# Tuning a nanobody against a DUF4262 protein

The target is a DUF4262 domain-containing protein from Actinomycetota.

Target sequence: MSELQYEPMEHMEKLQWMLDTNGWGIEPVKPITGDSPRAGYSYTFGLKSLIGYPDLAIFGLAPAAARGLLDLIITHLRSGGELPVGQPFNGLLDNDLVSVLVDVALPRHAALFPTLPLIYKNDEWQVRQFIWPDRSGALPWDDTWPEELRFAQPILNSF

Starting nanobody, numbered sequentially along the chain: QVQLVESGGGSVQPGESLRLSCQASGRSFRFPLLAWYRQAPGKQRELVARIFRLNSIEYGDSAWGRFTISRDNTRNTVYLQMTSLNVEDTAVYYCNGIGLSILGGGELHEYWGRGTQVTVSS

The two are predicted to dock like this:
Amino acid sequence: MSELQYEPMEHMEKLQWMLDTNGWGIEPVKPITGDSPRAGYSYTFGLKSLIGYPDLAIFGLAPAAARGLLDLIITHLRSGGELPVGQPFNGLLDNDLVSVLVDVALPRHAALFPTLPLIYKNDEWQVRQFIWPDRSGALPWDDTWPEELRFAQPILNSF
Amino acid sequence: QVQLVESGGGSVQPGESLRLSCQASGRSFRFPLLAWYRQAPGKQRELVARIFRLNSIEYGDSAWGRFTISRDNTRNTVYLQMTSLNVEDTAVYYCNGIGLSILGGGELHEYWGRGTQVTVSS
């Protein structure tokens, strides 16, 4: 479904419908090109109210894949599962590739998540970033992390 | 190509137990999510149980209290232990696997087995 046009009233109605229907939703954000480029990303809204968990963000994956991964994570959390923060773990990607969750440094990066203050109506929300490896299992802070992937996956925890 | 292969189905009497197994064939592909679904004749396929590689478990309504899902990550095998079987449990049971690749900007993929018949009758 196209996300090319947002009217302030229409967008808010869509967000509220997702909250009313599912308790949470996903905002896909297209990449910006030009003088101040930024990678595309997806982030959730509503997880704080629904399950008391920070909202989640994923950079550099296609929106359909990000949606599928977020669905897996949230299903796991709603089933009473836990996920470590700041330490590598497997179990979400094929073939035991590791991933990491990190807390996003707020308020430094808060402008990336404009839907969150809109729906929560305060500044008490938090975001965790899901960090994926390259095809060899390297993470963005490893010496072997490909330079071409640094733009796709900025790391938002101040590391 | 990855194929999920179910085994352990068969005919049993009410009150008996069965254990279903499902293993990938063709390659050693490890799924983050494995599940059992079932479909009785004339009914829609329904979730029986799903298990994450992270060990969280979700049971469908019909399985609650009688069935146990488990997985052996070393063998890439998912099991469904069914106890106290009754006639309403007669169905084809399907293994389901969901994987997520980070290659090419990411891809969600879903695999289904061919199913194994479970028949409960006196």
């Amino acid at each position: 479904m196209s996300e090319l046009q947002y009217e302030p009233m229409e967008h808010m109605e869509k967000l509220q419908w997702m909250l009313d229907t599912n308790g949470w939703g996903i905002e896909p954000v297209k990449p910006i090109t030009g003088d101040s480029p930024r990678a595309g990303y997806s982030y959730t809204f509503g997880l704080k109210s629904l399950i008391g968990y920070p909202d989640l963000a994923i950079f550099g994956l296609a929106p359909a894949a990000a949606r599928g991964l977020l669905d897996l994570i949230i299903t796991h959390l709603r089933s009473g599962g836990e996920l470590p923060v700041g330490q590598p773990f497997n179990g979400l990607l094929d073939n035991d590739l590791v991933s990491v969750l990190v807390d996003v440094a707020l308020p430094r990066h808060a402008a990336l998540f404009p839907t969150l203050p809109l729906i929560y109506k305060n500044d008490e929300w938090q975001v965790r970033q899901f960090i994926w490896p390259d095809r060899s299992g390297a993470l963005p802070w490893d010496d072997t992390w490909p330079e071409e992937l640094r733009f796709a996956q900025p790391i938002l925890n101040s590391f | 190509q990855v194929q999920l292969v179910e085994s352990g189905g068969g005919s049993v009497q009410p009150g008996e137990s069965l254990r279903l197994s499902c293993q990938a064939s063709g390659r050693s592909f490890r799924f983050p999510l494995l599940a059992w679904y079932r479909q009785a004749p004339g009914k829609q396929r329904e979730l029986v149980a799903r298990i994450f590689r992270l060990n969280s478990i979700e049971y469908g309504d019909s399985a609650w209290g009688r069935f146990t899902i488990s997985r052996d990550n070393t063998r890439n095998t998912v099991y469904l232990q069914m106890t106290s079987l009754n006639v309403e449990d007669t169905a084809v049971y399907y293994c389901n696997g969901i994987g997520l690749s980070i290659l090419g900007g990411g891809e969600l993929h879903e695999y289904w087995g061919r199913g194994t018949q479970v028949t409960v009758s006196s």

The structures here are computer models, so every effect on binding is a prediction rather than a measurement.

1. The first candidate carries G106R. Predicted affinity falls sharply from that of the starting design. Gly106, in the binder's CDR3, only grazes the target's Leu61, Ala62 and Ala65, and with arginine the model finds no reliable way to dock. A long, charged side chain may sit badly against this nonpolar patch.

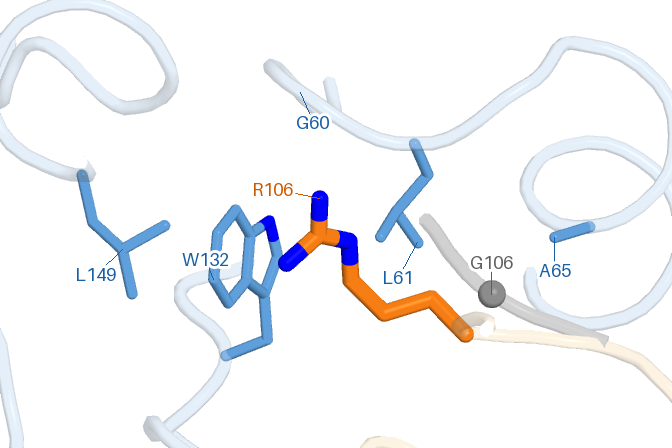
G106R near the target's Leu61, Ala65 and Trp132, with the old side chain gray, the new one orange and target residues blue. Each close-up shows one of several predicted models, with close polar atoms joined by dashes; a bond that most other predictions lack is treated as absent in the text.

2. Next come P32T in CDR1 and G105E in CDR3. Modelled binding goes down. Thr32 keeps proline's contact with the target's Leu92 and adds a hydrogen bond to its backbone, but Glu105 loses glycine's backbone bond to the target's Ala62. The binder's Arg30 and Leu33 also lose contacts, while its Leu100 and Ile102 gain some. The losses apparently outweigh the gains, though neither mutation can be singled out.

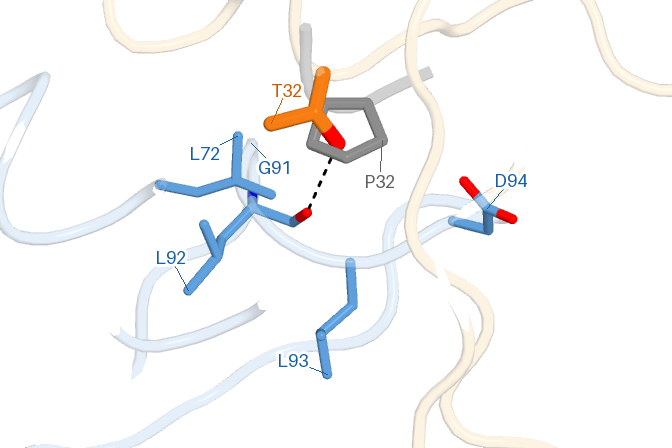
P32T beside the target's Gly91, Leu92 and Leu93.

3. This candidate combines F29L, R30K, P32F and S101M. The set seems to hurt predicted binding badly, leaving no dependable complex. The original four residues all touch the target's loop from Leu92 to Asp96, with Arg30 supplying hydrogen bonds to Asn95 and a salt bridge to Asp96. Changing them together may disturb too much of that grip.

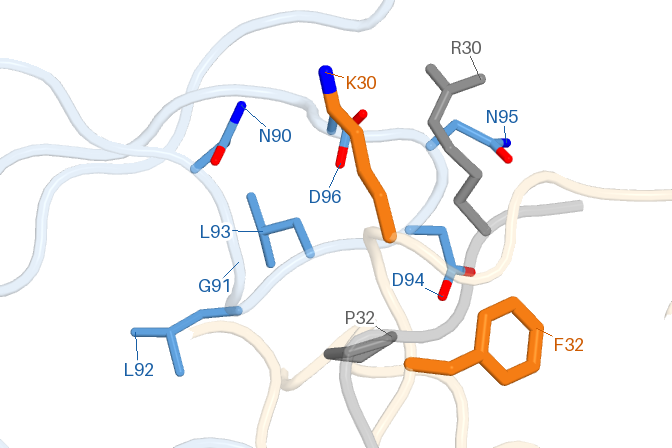
R30K and P32F overlaid on the earlier pose, along the target's Asn90 to Asp96.

4. F52N in CDR2 is paired with G106F. In short, the prediction is much worse, with no convincing pose. The binder's Phe52 normally rests on Leu72 and Thr75 of a target helix, and a small, polar asparagine would cover them poorly. Added bulk at binder position 106 could also be responsible.

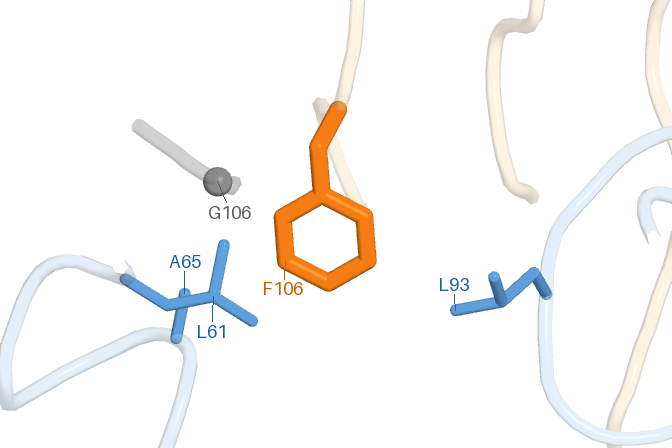
G106F overlaid on the earlier pose, near the target's Leu61, Ala65 and Leu93.

5. I102K and G105F both alter CDR3. The model suggests far poorer binding and cannot place the nanobody with confidence. The binder's Ile102 had lain against the target's Leu93 and Asp134, and its Gly105 had bonded to the backbone of Ala62. Putting a charge beside the leucine, or a ring where there was no side chain, could upset this loop.

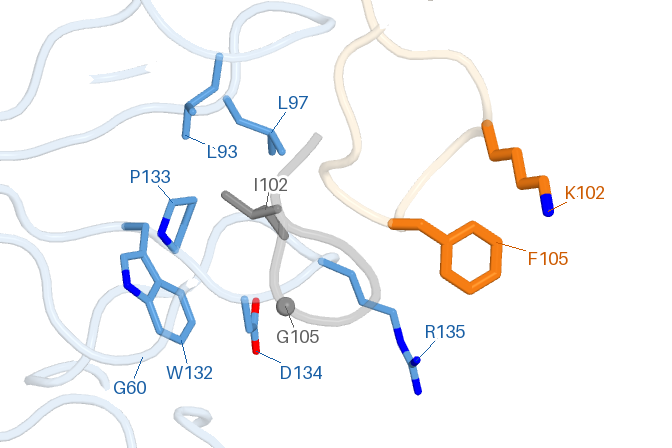
G105F and I102K overlaid on the earlier pose, near the target's Leu93, Trp132, Asp134 and Arg135.

6. Once E58S is introduced into CDR2, the nanobody becomes a tighter binder in the prediction. Glu58 brushes the target's Thr75, and the serine brushes Ser79 instead. Such faint contacts do not explain the gain. E58S is carried forward into the new best design so far.

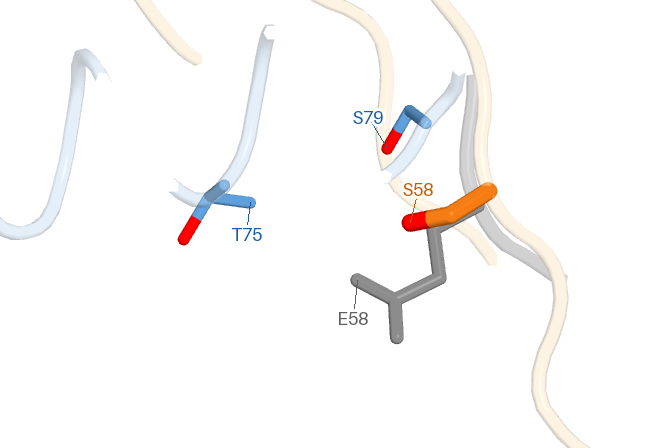
E58S beside the target's Thr75 and Ser79.

7. L33P, S56T, L100R and G106D arrive together. Computed affinity drops far below the best design so far, and no trustworthy pose emerges. The binder's Leu33 and Leu100 had covered the target's Leu72 and Leu69, while its Ser56 had hydrogen-bonded to His76. A charge in place of Leu100 is one plausible culprit among four.

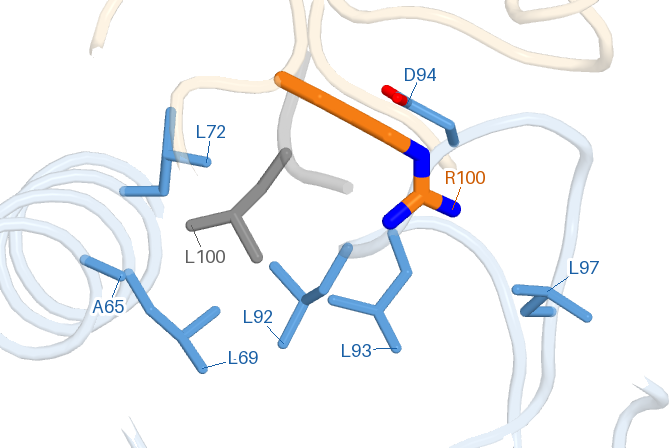
L100R overlaid on the earlier pose, near the target's Leu69, Leu93 and Asp94.

8. This candidate pairs L100F with G105E. Predicted binding goes up. Where Leu100 packed against only the target's Leu69, phenylalanine also reaches Leu61, Ala65 and Leu93 and keeps the backbone bonds to Asp94. This time Glu105 preserves the backbone bond to Ala62 and leans on that residue too. The binder's Ile102 and Leu108 gain contacts, while its Phe29 and Arg30 lose some. Fuller coverage of a hydrophobic patch is an appealing explanation, but neither mutation is tested alone. Both are kept.

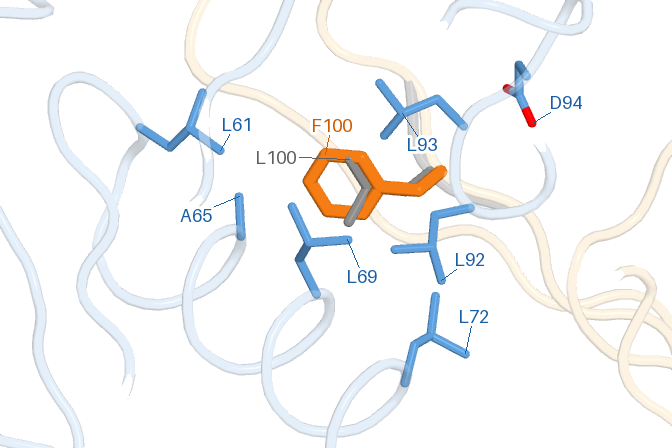
L100F among the target's Leu61, Ala65, Leu69 and Leu93.

9. The next set is P32F, I98Y, F100W and G106P. It appears very damaging to predicted binding, and the docking becomes unreliable. Three of the mutations enlarge side chains that already touch the target: Pro32 on Leu92, Ile98 on Leu72, and Phe100 in its leucine-rich patch. Crowding is a reasonable guess, though it cannot be traced to one position.

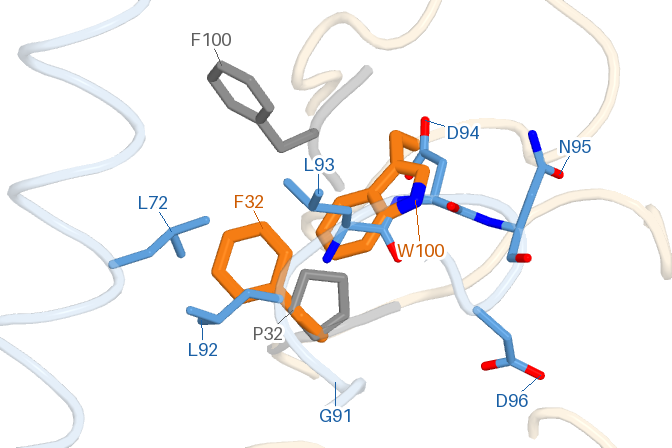
F100W and P32F overlaid on the earlier pose, near the target's Leu72 and Gly91 to Asp96.

10. S28N in CDR1 accompanies L103E in CDR3. The computed verdict is much worse, without a credible complex. The binder's Ser28 has no lasting target contact, whereas its Leu103 lies against the target's Arg135. Glutamate might look like a natural partner for arginine, but the nonpolar contact it replaces may matter more.

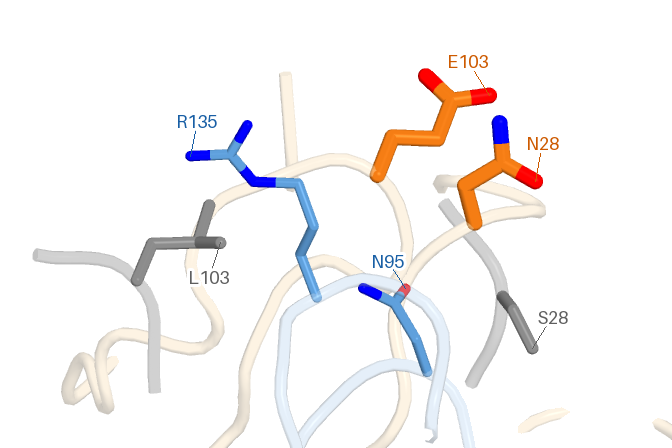
L103E and S28N overlaid on the earlier pose, with the target's Arg135 and Asn95.

11. L54S and F100R are tried as a pair. Modelling points to much poorer binding, with no settled pose. The binder's Leu54 had nestled among the target's His76, Leu83, Gly91 and Leu92, and Phe100 had filled its own patch. Swapping both for polar residues probably removes two hydrophobic anchors at once.

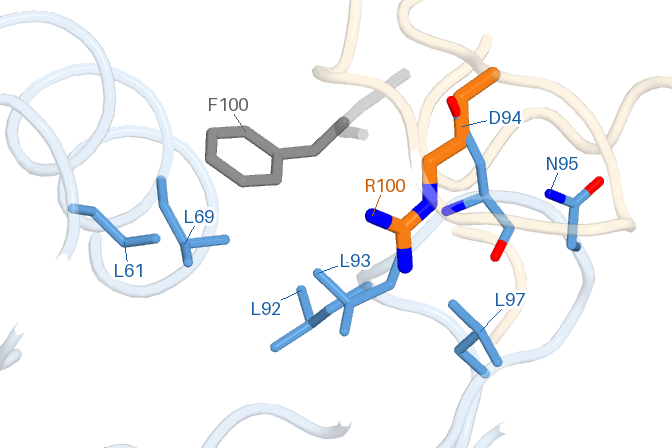
F100R overlaid on the earlier pose, near the target's Leu61, Leu69, Leu93 and Asp94.

12. With R27N in CDR1 and R50T in CDR2, the nanobody is expected to be a weaker binder. Position 27 makes no steady target contact either way. Arg50 had reached the target's Thr75, which the shorter threonine no longer does. That loss may explain the decline, despite the binder's Phe29 regaining contact with the target's Asp94.

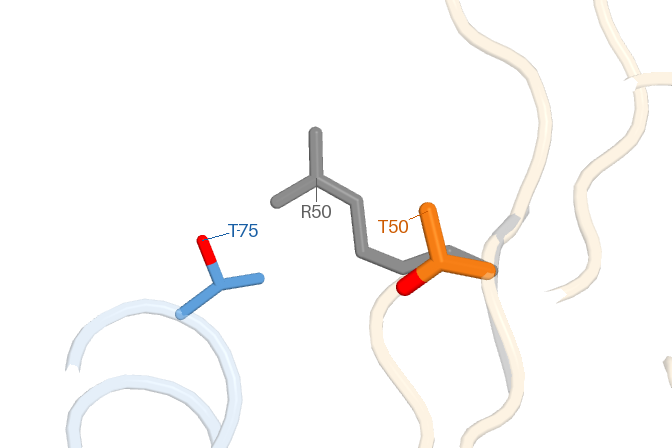
R50T and the target's Thr75.

13. This candidate brings S28N, P32A, R53K and G104D. Predicted affinity improves over the best design so far. Ala32 still touches the target's Leu92. Lys53 keeps arginine's contact with Gly91 and salt bridge to Asp96, but gives up a hydrogen bond to Asn90. The binder's Asn28 and Asp104 make no steady contact, so the contacts leave the gain unexplained. All four are kept, and the tolerance of S28N here casts suspicion on L103E in candidate 10.

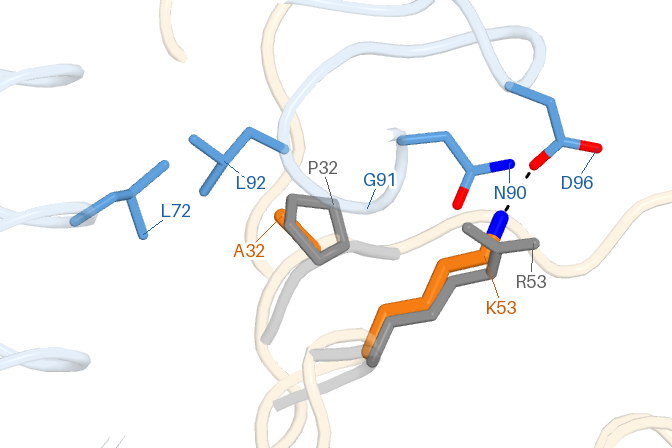
R53K and P32A near the target's Asn90, Gly91, Leu92 and Asp96.

14. G106P now comes on its own. Modelled binding stays about level. Proline rests on the target's Leu61, which glycine only skimmed, and the binder's Asp104 gains a salt bridge to the target's Arg135, without clear benefit. Position 106 seems able to hold a compact residue, in contrast to arginine in the starting design. The mutation is not kept.

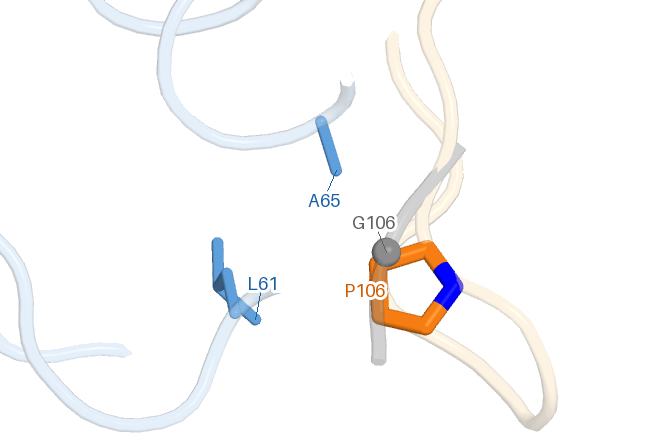
G106P beside the target's Leu61 and Ala65.

15. G99I and I102L both change CDR3. They seem to matter little for predicted binding. Ile99 presses on the target's Asp94, and Leu102 stays on Leu93 while trading Arg135 for Pro133. The binder's Ser58 gains a hydrogen bond to the target's Ser79, but its Phe100 and His109 each lose one to Asp94. These changes may cancel, and neither mutation is kept.

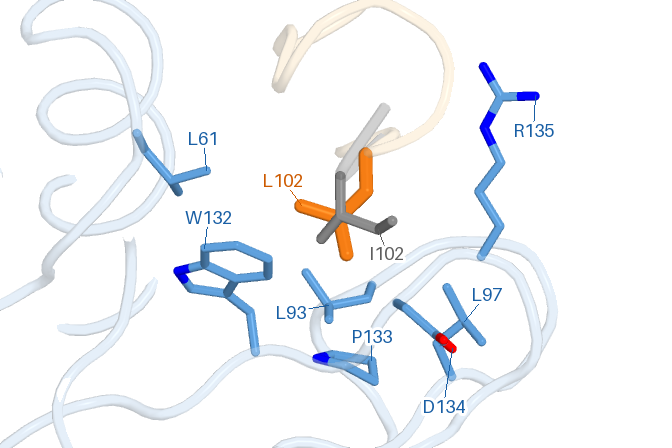
I102L near the target's Leu93, Pro133 and Arg135.

The best design overall is candidate 13, which carries S28N, P32A, R53K, E58S, L100F, G104D and G105E. It has a confidently modelled interface and is predicted to bind far better than the starting nanobody.

Final sequence: QVQLVESGGGSVQPGESLRLSCQASGRNFRFALLAWYRQAPGKQRELVARIFKLNSISYGDSAWGRFTISRDNTRNTVYLQMTSLNVEDTAVYYCNGIGFSILDEGELHEYWGRGTQVTVSS

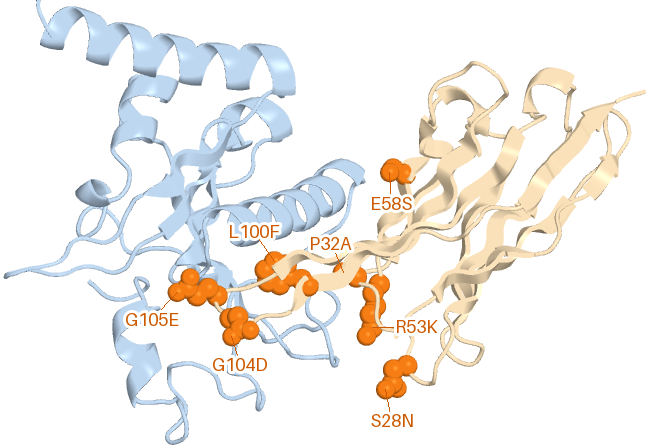
The final complex, with the target pale blue, the binder pale orange and side chains that differ from the start as orange spheres.

For this target, the predictions favor well-fitted hydrophobic side chains. Phenylalanine at binder position 100 covers the target's Leu61, Ala65, Leu69 and Leu93. The binder's Leu33, Phe52, Ile98 and Leu108 gather around the target's Leu72, while Leu54 and a small residue at 32 meet Leu92. Isoleucine or leucine at 102 and leucine at 103 suit the surface from the target's Leu93 to Arg135.

Around that core, the favored design has positive residues at binder positions 30 and 53 for the target's Asp96, serine at 56 for His76, and a long side chain at 50 for Thr75. Its His109 and the backbone of Phe100 bond to the target's Asp94, and the backbone at 105 bonds to Ala62. Serine is preferred to glutamate at 58.

The predictions argue against arginine at 106. More tentatively, since these mutations came in groups, they also discourage aromatic bulk at 32 or 106 and polar or charged replacements at 52, 54, 100, 102 and 103.